Interviewer: The target is the phosphocarrier protein HPr: MYTEKIVIKNKTGLHARPASELVELSSKFQSEIILMVEDDDEVNAKSIISVLSGGIMPDTEVLLQVEGTDEKEAGAALSEFLHNLPD

The starting nanobody, numbered sequentially rather than by an antibody scheme, is: QLQLVETGGGLVKPGGSLRLSCVVSGFTDDGYYMAWVRQAPGKELEWVSSIRGVDGKTYYEDSVKGRFTISTDNAKNTLYLQMSSLKPEDTAVYYCAREGKRGRASEYWGQGTQVTVSS

In silico complex, binder last:
Amino acid sequence: MYTEKIVIKNKTGLHARPASELVELSSKFQSEIILMVEDDDEVNAKSIISVLSGGIMPDTEVLLQVEGTDEKEAGAALSEFLHNLPD
Amino acid sequence: QLQLVETGGGLVKPGGSLRLSCVVSGFTDDGYYMAWVRQAPGKELEWVSSIRGVDGKTYYEDSVKGRFTISTDNAKNTLYLQMSSLKPEDTAVYYCAREGKRGRASEYWGQGTQVTVSS
Repeated sequence: MYTEKIVIKNKTGLHARPASELVELSSKFQSEIILMVEDDDEVNAKSIISVLSGGIMPDTEVLLQVEGTDEKEAGAALSEFLHNLPD
Repeated sequence: QLQLVETGGGLVKPGGSLRLSCVVSGFTDDGYYMAWVRQAPGKELEWVSSIRGVDGKTYYEDSVKGRFTISTDNAKNTLYLQMSSLKPEDTAVYYCAREGKRGRASEYWGQGTQVTVSS
């Protein structure tokens, strides 16, 4: 399983366009892609309603968890995206 | 298959109220969230509110906090959105949505119901 702690640094967090782009990228992979947030809330990175419901604001620390046959590729792609979130 | 059907939309004057309903039929899967999402003419989808299936915790977009209330009636398999203090900016097609199985890209959506807030 690929895991990484990432602090969200863009101005809007995972809302609006960044949320849509995250879901679009995540959906290209077979792996399960989960962002863990406060209170053990799980955010399914392949679900726009999950991402938006997670309330991921700027400066939120998330735990990226990727598990599946393509987890190394998916983990690397998601890590790069989350570190370089657009505004 | 899981089906979602929205009702309760209509034309209402500013300051008015509406209650949207979403009847869920078919198999219940292991989804985590149900949500209301809206789309105004010429705009992108906007998340409005969610409810977490395991404990009923509710979440609201900032512009609707204090005006909208999401709830469920499990006996009727129905999700509600009570809208109050409606504004012209709330004019949109409102969709009911349900998170699919974990690790899948699929979600379940209704066909939407039109809400128009106009003088």

All structures and effects on binding here come from computation, not measurement.

What do the binder changes R98V, G100S and E107D do in its CDR3 loop?

Designer: They give a better predicted binder, which becomes the reference for further changes. Like the glutamate, D107 hydrogen-bonds to target S47 and the backbone of I48 and I49, and it now also rests against I49. The shorter acid may fit more snugly, though its effect isn't isolated. S100 grazes target N44, position 98 still makes no steady contact, and binder R102 loses its salt bridge to target E42.

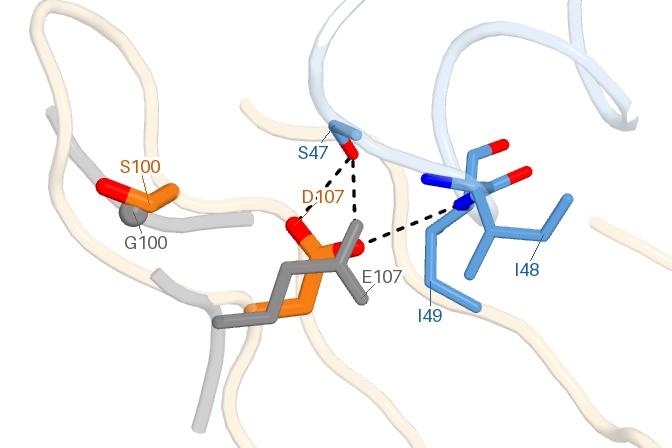
E107D and G100S with target S47, I48 and I49, showing old side chains in gray, new ones in orange and target residues in blue. Each close-up shows one of several predicted models, with close polar atoms joined by dashes; only those that persist from model to model count as bonds in the text.

Interviewer: What about binder S50N in CDR2, with E99N and G103H in CDR3?

Designer: Predicted affinity is lower, so the reference stays. In the reference, binder S50 hydrogen-bonds to target S53, E99 to target S50, and G103 skims target N44 and K46. Disturbing those bonds may be the cost, but the new design can't be placed reliably.

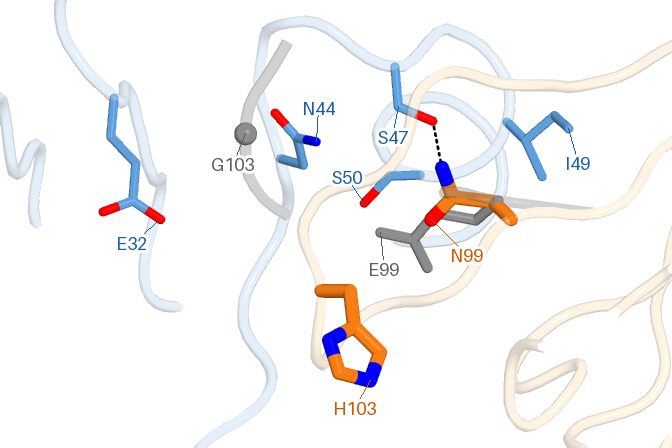
E99N and G103H with target N44, S47, I49 and S50.

Interviewer: And G53L, V54S and D55H in CDR2?

Designer: Together they are predicted to be helpful, and all are carried forward. None of the old residues has a steady contact. Now H55 lies against target D41 and hydrogen-bonds to it, S54 brushes it, and L53 stays clear. Binder R52 and Y33 also gain contacts. Removing a negative charge beside an acidic patch plausibly helps.

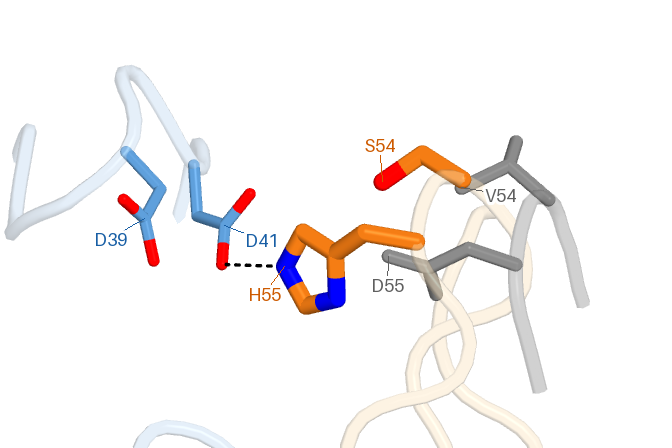
D55H and V54S with target D39 and D41.

Interviewer: How does E99D fare alone in CDR3?

Designer: Predicted affinity is higher, making this the reference. Both acids sit against target I49 and S50 and hydrogen-bond to that serine, so their own contacts don't explain it. The shorter side chain may let the loops settle differently: binder Y32 now bonds to target E42 and R102 meets target E32, although A35 eases off target I49.

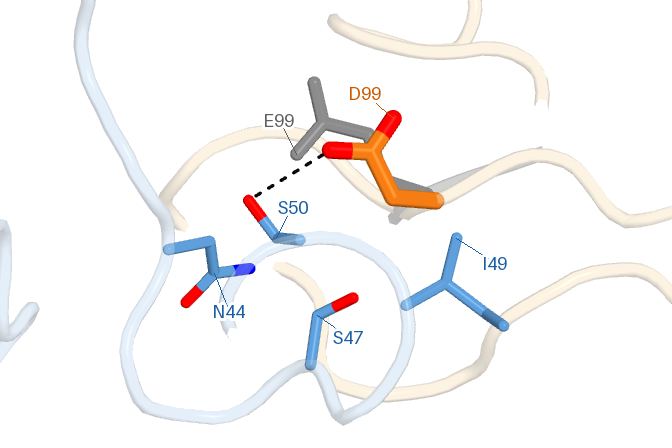
E99D with target N44, S47, I49 and S50.

Interviewer: What happens with Y33L in CDR1, plus H55N and K57H in CDR2?

Designer: That design is a far poorer predicted binder. Y33 covers target S53 and G54, whereas leucine lies against target I49, S50 and S53, and binder D99 loses its bond to target S50. N55 keeps only the hydrogen bond to target D41, and H57 trades a salt bridge with target E38 for contact with D39. Any of these could contribute.

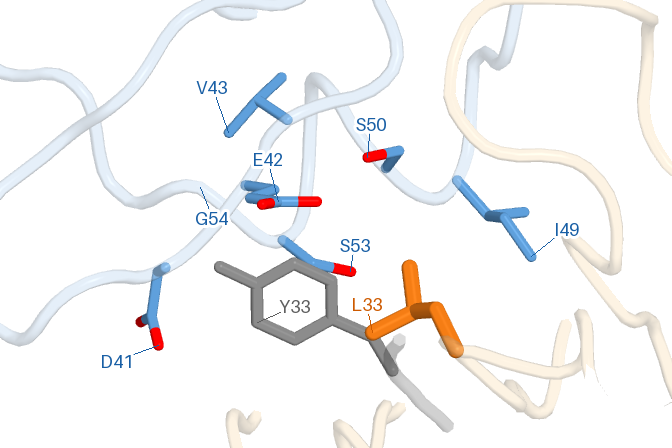
Y33L with target I49, S50, S53 and G54.

Interviewer: And Y32N and Y33Q in CDR1, with R104W in CDR3?

Designer: They are predicted to be very harmful. N32 hardly reaches target E42, which the tyrosine bonds to. Q33 hydrogen-bonds to target S53 but leaves G54, and W104 loses the arginine's backbone bond to target N44. Small amides may be poor substitutes for broad aromatic rings here.

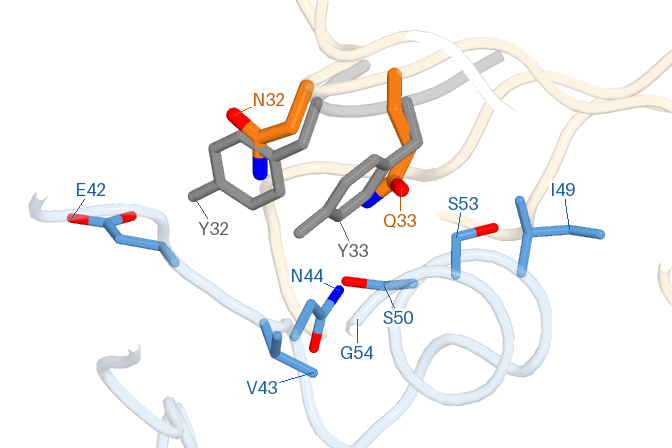
Y33Q and Y32N with target E42, N44, S53 and G54.

Interviewer: What about R52Y in CDR2, with S100H and R102V in CDR3?

Designer: Predicted affinity drops. Y52 still touches target D41, and V102 target E32 and I34, but the arginines' salt bridges to target D41, E32 and E42 are gone. H100 keeps the backbone bond to target N44 without serine's side-chain bond. Neutral contact seems not to replace charge pairing.

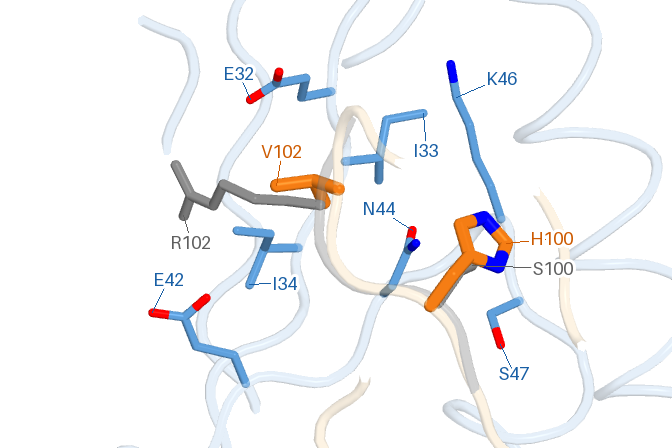
R102V and S100H with target E32, I34, E42 and N44.

Interviewer: Suppose H55N is combined with R104D and A105P in CDR3?

Designer: The result is a poorer predicted binder. N55 loses the hydrogen bond to target D41, D104 the backbone bond to target N44, and P105 a faint touch on target K46. An added acid and a rigid proline may unsettle the loop.

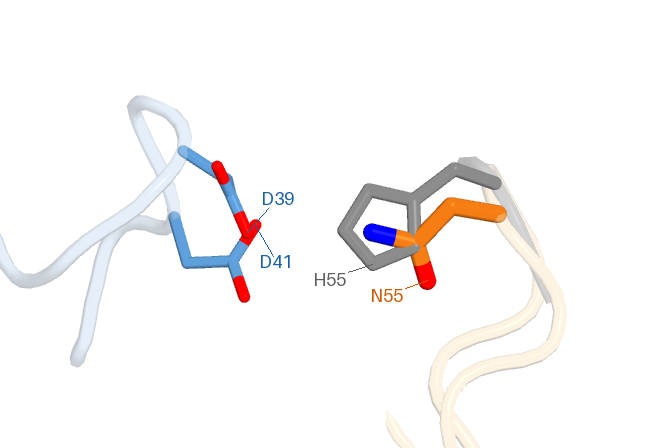
H55N with target D39 and D41.

Interviewer: How about Y33F, H55F and S100K, one in each loop?

Designer: Predicted affinity is much lower. F33 keeps tyrosine's contacts and adds target V43 and S50, but F55 cannot hydrogen-bond to target D41, and K100 holds target N44 only through its backbone. Salt bridges to target E38 and E42 also go. The polar losses probably outweigh the wider packing.

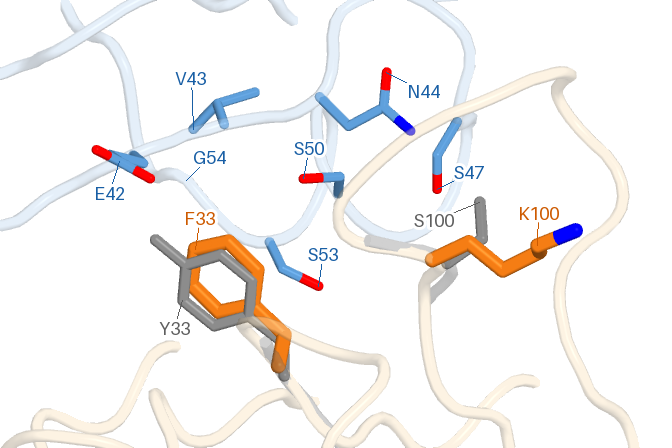
Y33F and S100K with target V43, N44, S50, S53 and G54.

Interviewer: What does D107V do by itself?

Designer: It is predicted to be very harmful, and no dependable binding arrangement emerges. Aspartate bonds to target S47 and the backbone of I48 and I49, at the start of a helix, where exposed amide groups typically welcome a negative charge. Valine's side chain can accept no hydrogen bonds, which likely explains the loss.

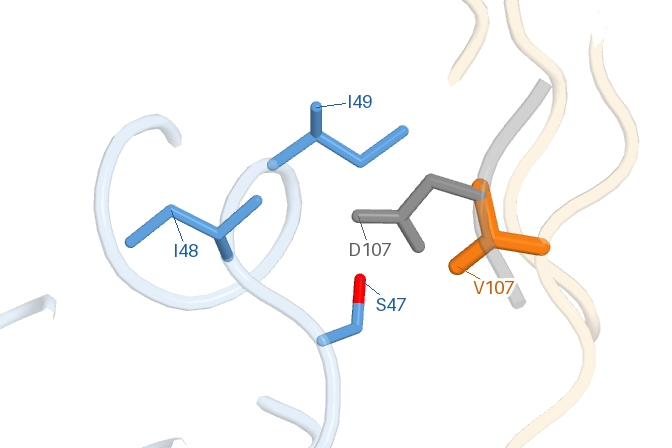
D107V with target S47, I48 and I49.

Interviewer: And K57R in CDR2?

Designer: It is predicted to be harmless but no real gain, so the reference keeps lysine. The salt bridge moves from target E38 to D39, suggesting that either positive side chain can find a partner among these acids.

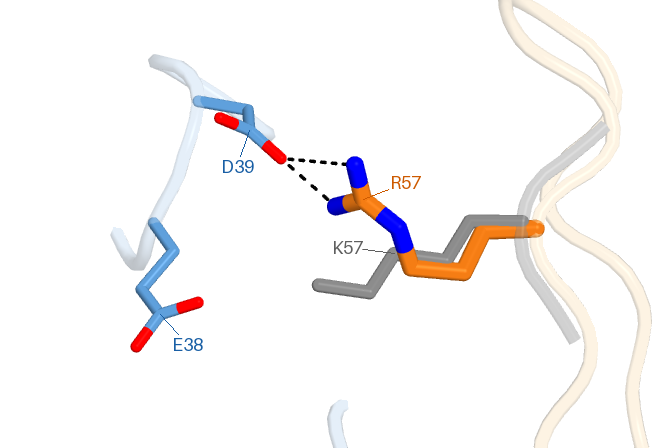
K57R with target E38 and D39.

Interviewer: What comes of D99T, R102N and G103A in CDR3?

Designer: They make a much poorer predicted binder. T99 loses the hydrogen bond to target S50, and N102 gives up the salt bridges to target E32 and E42. A103 comes against target E32, but the whole binder shifts, perhaps because those polar anchors are missing.

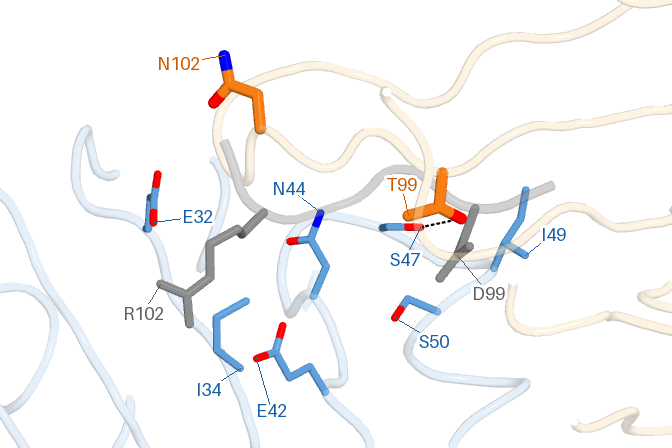
D99T and R102N with target E32, E42, I49 and S50.

Interviewer: What about A35K in CDR1?

Designer: Predicted affinity falls sharply. Alanine lies just within reach of target I49 and S53, and a long, charged lysine probably has no room there. The modelled complex is too uncertain to confirm that.

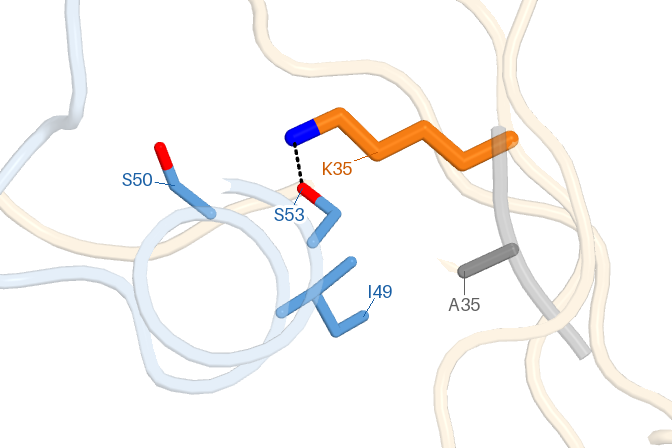
A35K with target I49, S50 and S53.

Interviewer: And D99L alone?

Designer: This is a far poorer predicted binder, with no trustworthy placement on HPr. Leucine might seem suited to target I49, but it cannot supply aspartate's hydrogen bond to target S50. Since glutamate also trails aspartate, both length and polarity appear to matter.

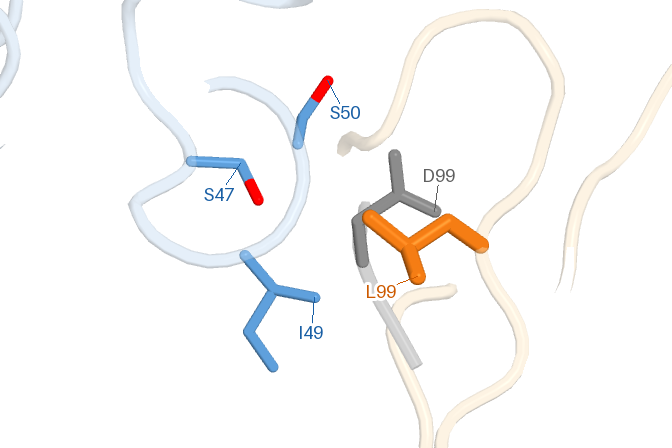
D99L with target S47, I49 and S50.

Interviewer: How do Y32R, Y33M and R102N work out?

Designer: The set is predicted to be strongly harmful. R32 replaces tyrosine's hydrogen bond to target E42 with a salt bridge, but N102 loses all of arginine's steady contacts. M33 leaves target G54 for I49 and S50, much as leucine does, and may displace binder D99, which stops packing against that serine.

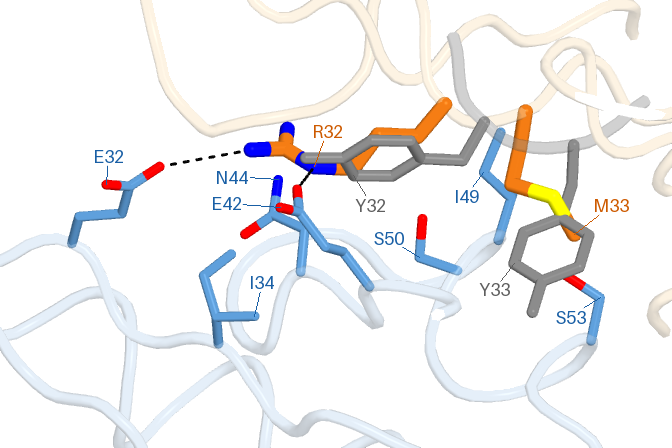
Y33M and Y32R with target E42, N44, I49, S50 and S53.

Interviewer: What about Y32L, with A97R and G103A in CDR3?

Designer: Predicted affinity is far lower, and the new contacts are too uncertain to read. Leucine lacks the hydroxyl that Y32 offers target E42, and arginine may crowd target I49 where A97 fits. G103 only grazes target E32 in the reference. The effects can't be separated.

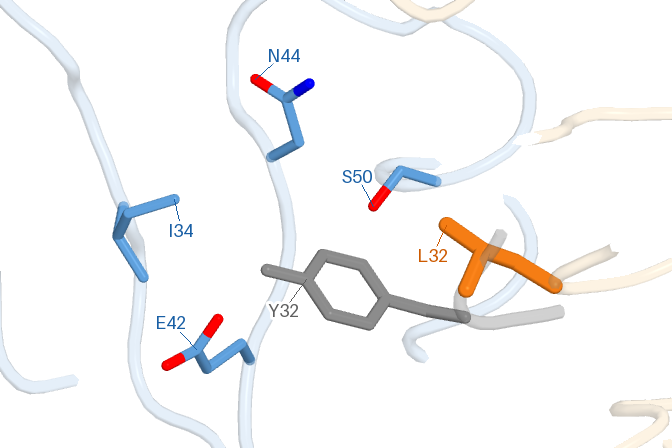
Y32L with target I34, E42, N44 and S50.

Interviewer: And H55N on its own?

Designer: It gives a poorer predicted binder. Histidine both leans on target D41 and hydrogen-bonds to it, while asparagine scarcely reaches it here. The ring's greater reach may matter, and this change may also contribute to the earlier declines involving H55N.

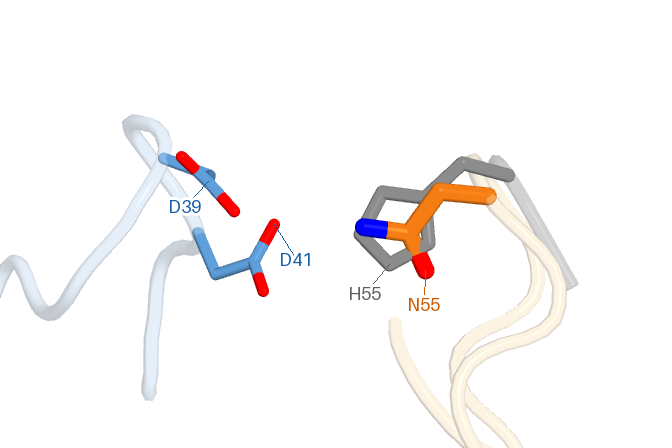
H55N with target D39 and D41.

Interviewer: Which design is best overall?

Designer: The reference carrying G53L, V54S, D55H, R98V, E99D, G100S and E107D. It is a far better predicted binder than the start, with a confidently modelled interface. Its sequence is: QLQLVETGGGLVKPGGSLRLSCVVSGFTDDGYYMAWVRQAPGKELEWVSSIRLSHGKTYYEDSVKGRFTISTDNAKNTLYLQMSSLKPEDTAVYYCAVDSKRGRASDYWGQGTQVTVSS

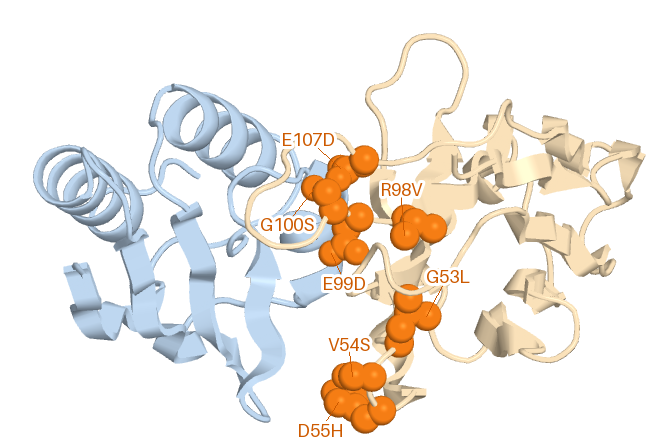
The whole final complex, with the target pale blue, the binder pale orange and side chains that differ from the start as orange spheres.

Interviewer: What does HPr want from a binder?

Designer: The predictions favor short acids beside the target helix: D107 for target S47 and the backbone of I48 and I49, and D99 for target S50. Around them, binder A97 and W109 meet target I49, binder W47 covers target L52 and S53, and binder S50 hydrogen-bonds to target S53.

Along the acidic surface, they favor positive charges and hydrogen-bond donors: R52 and H55 for target D41, lysine or arginine at 57 for target E38 or D39, and R102 for target E32 and E42. Binder S100 and the nearby backbone hold target N44. Tyrosines at binder 32 and 33 look worth keeping, though they, like R52, S100 and R102, are only ever changed in combination.

The predictions argue against hydrophobic replacements at binder 99 and 107, asparagine at 55, and long, charged side chains at 35 and possibly 97.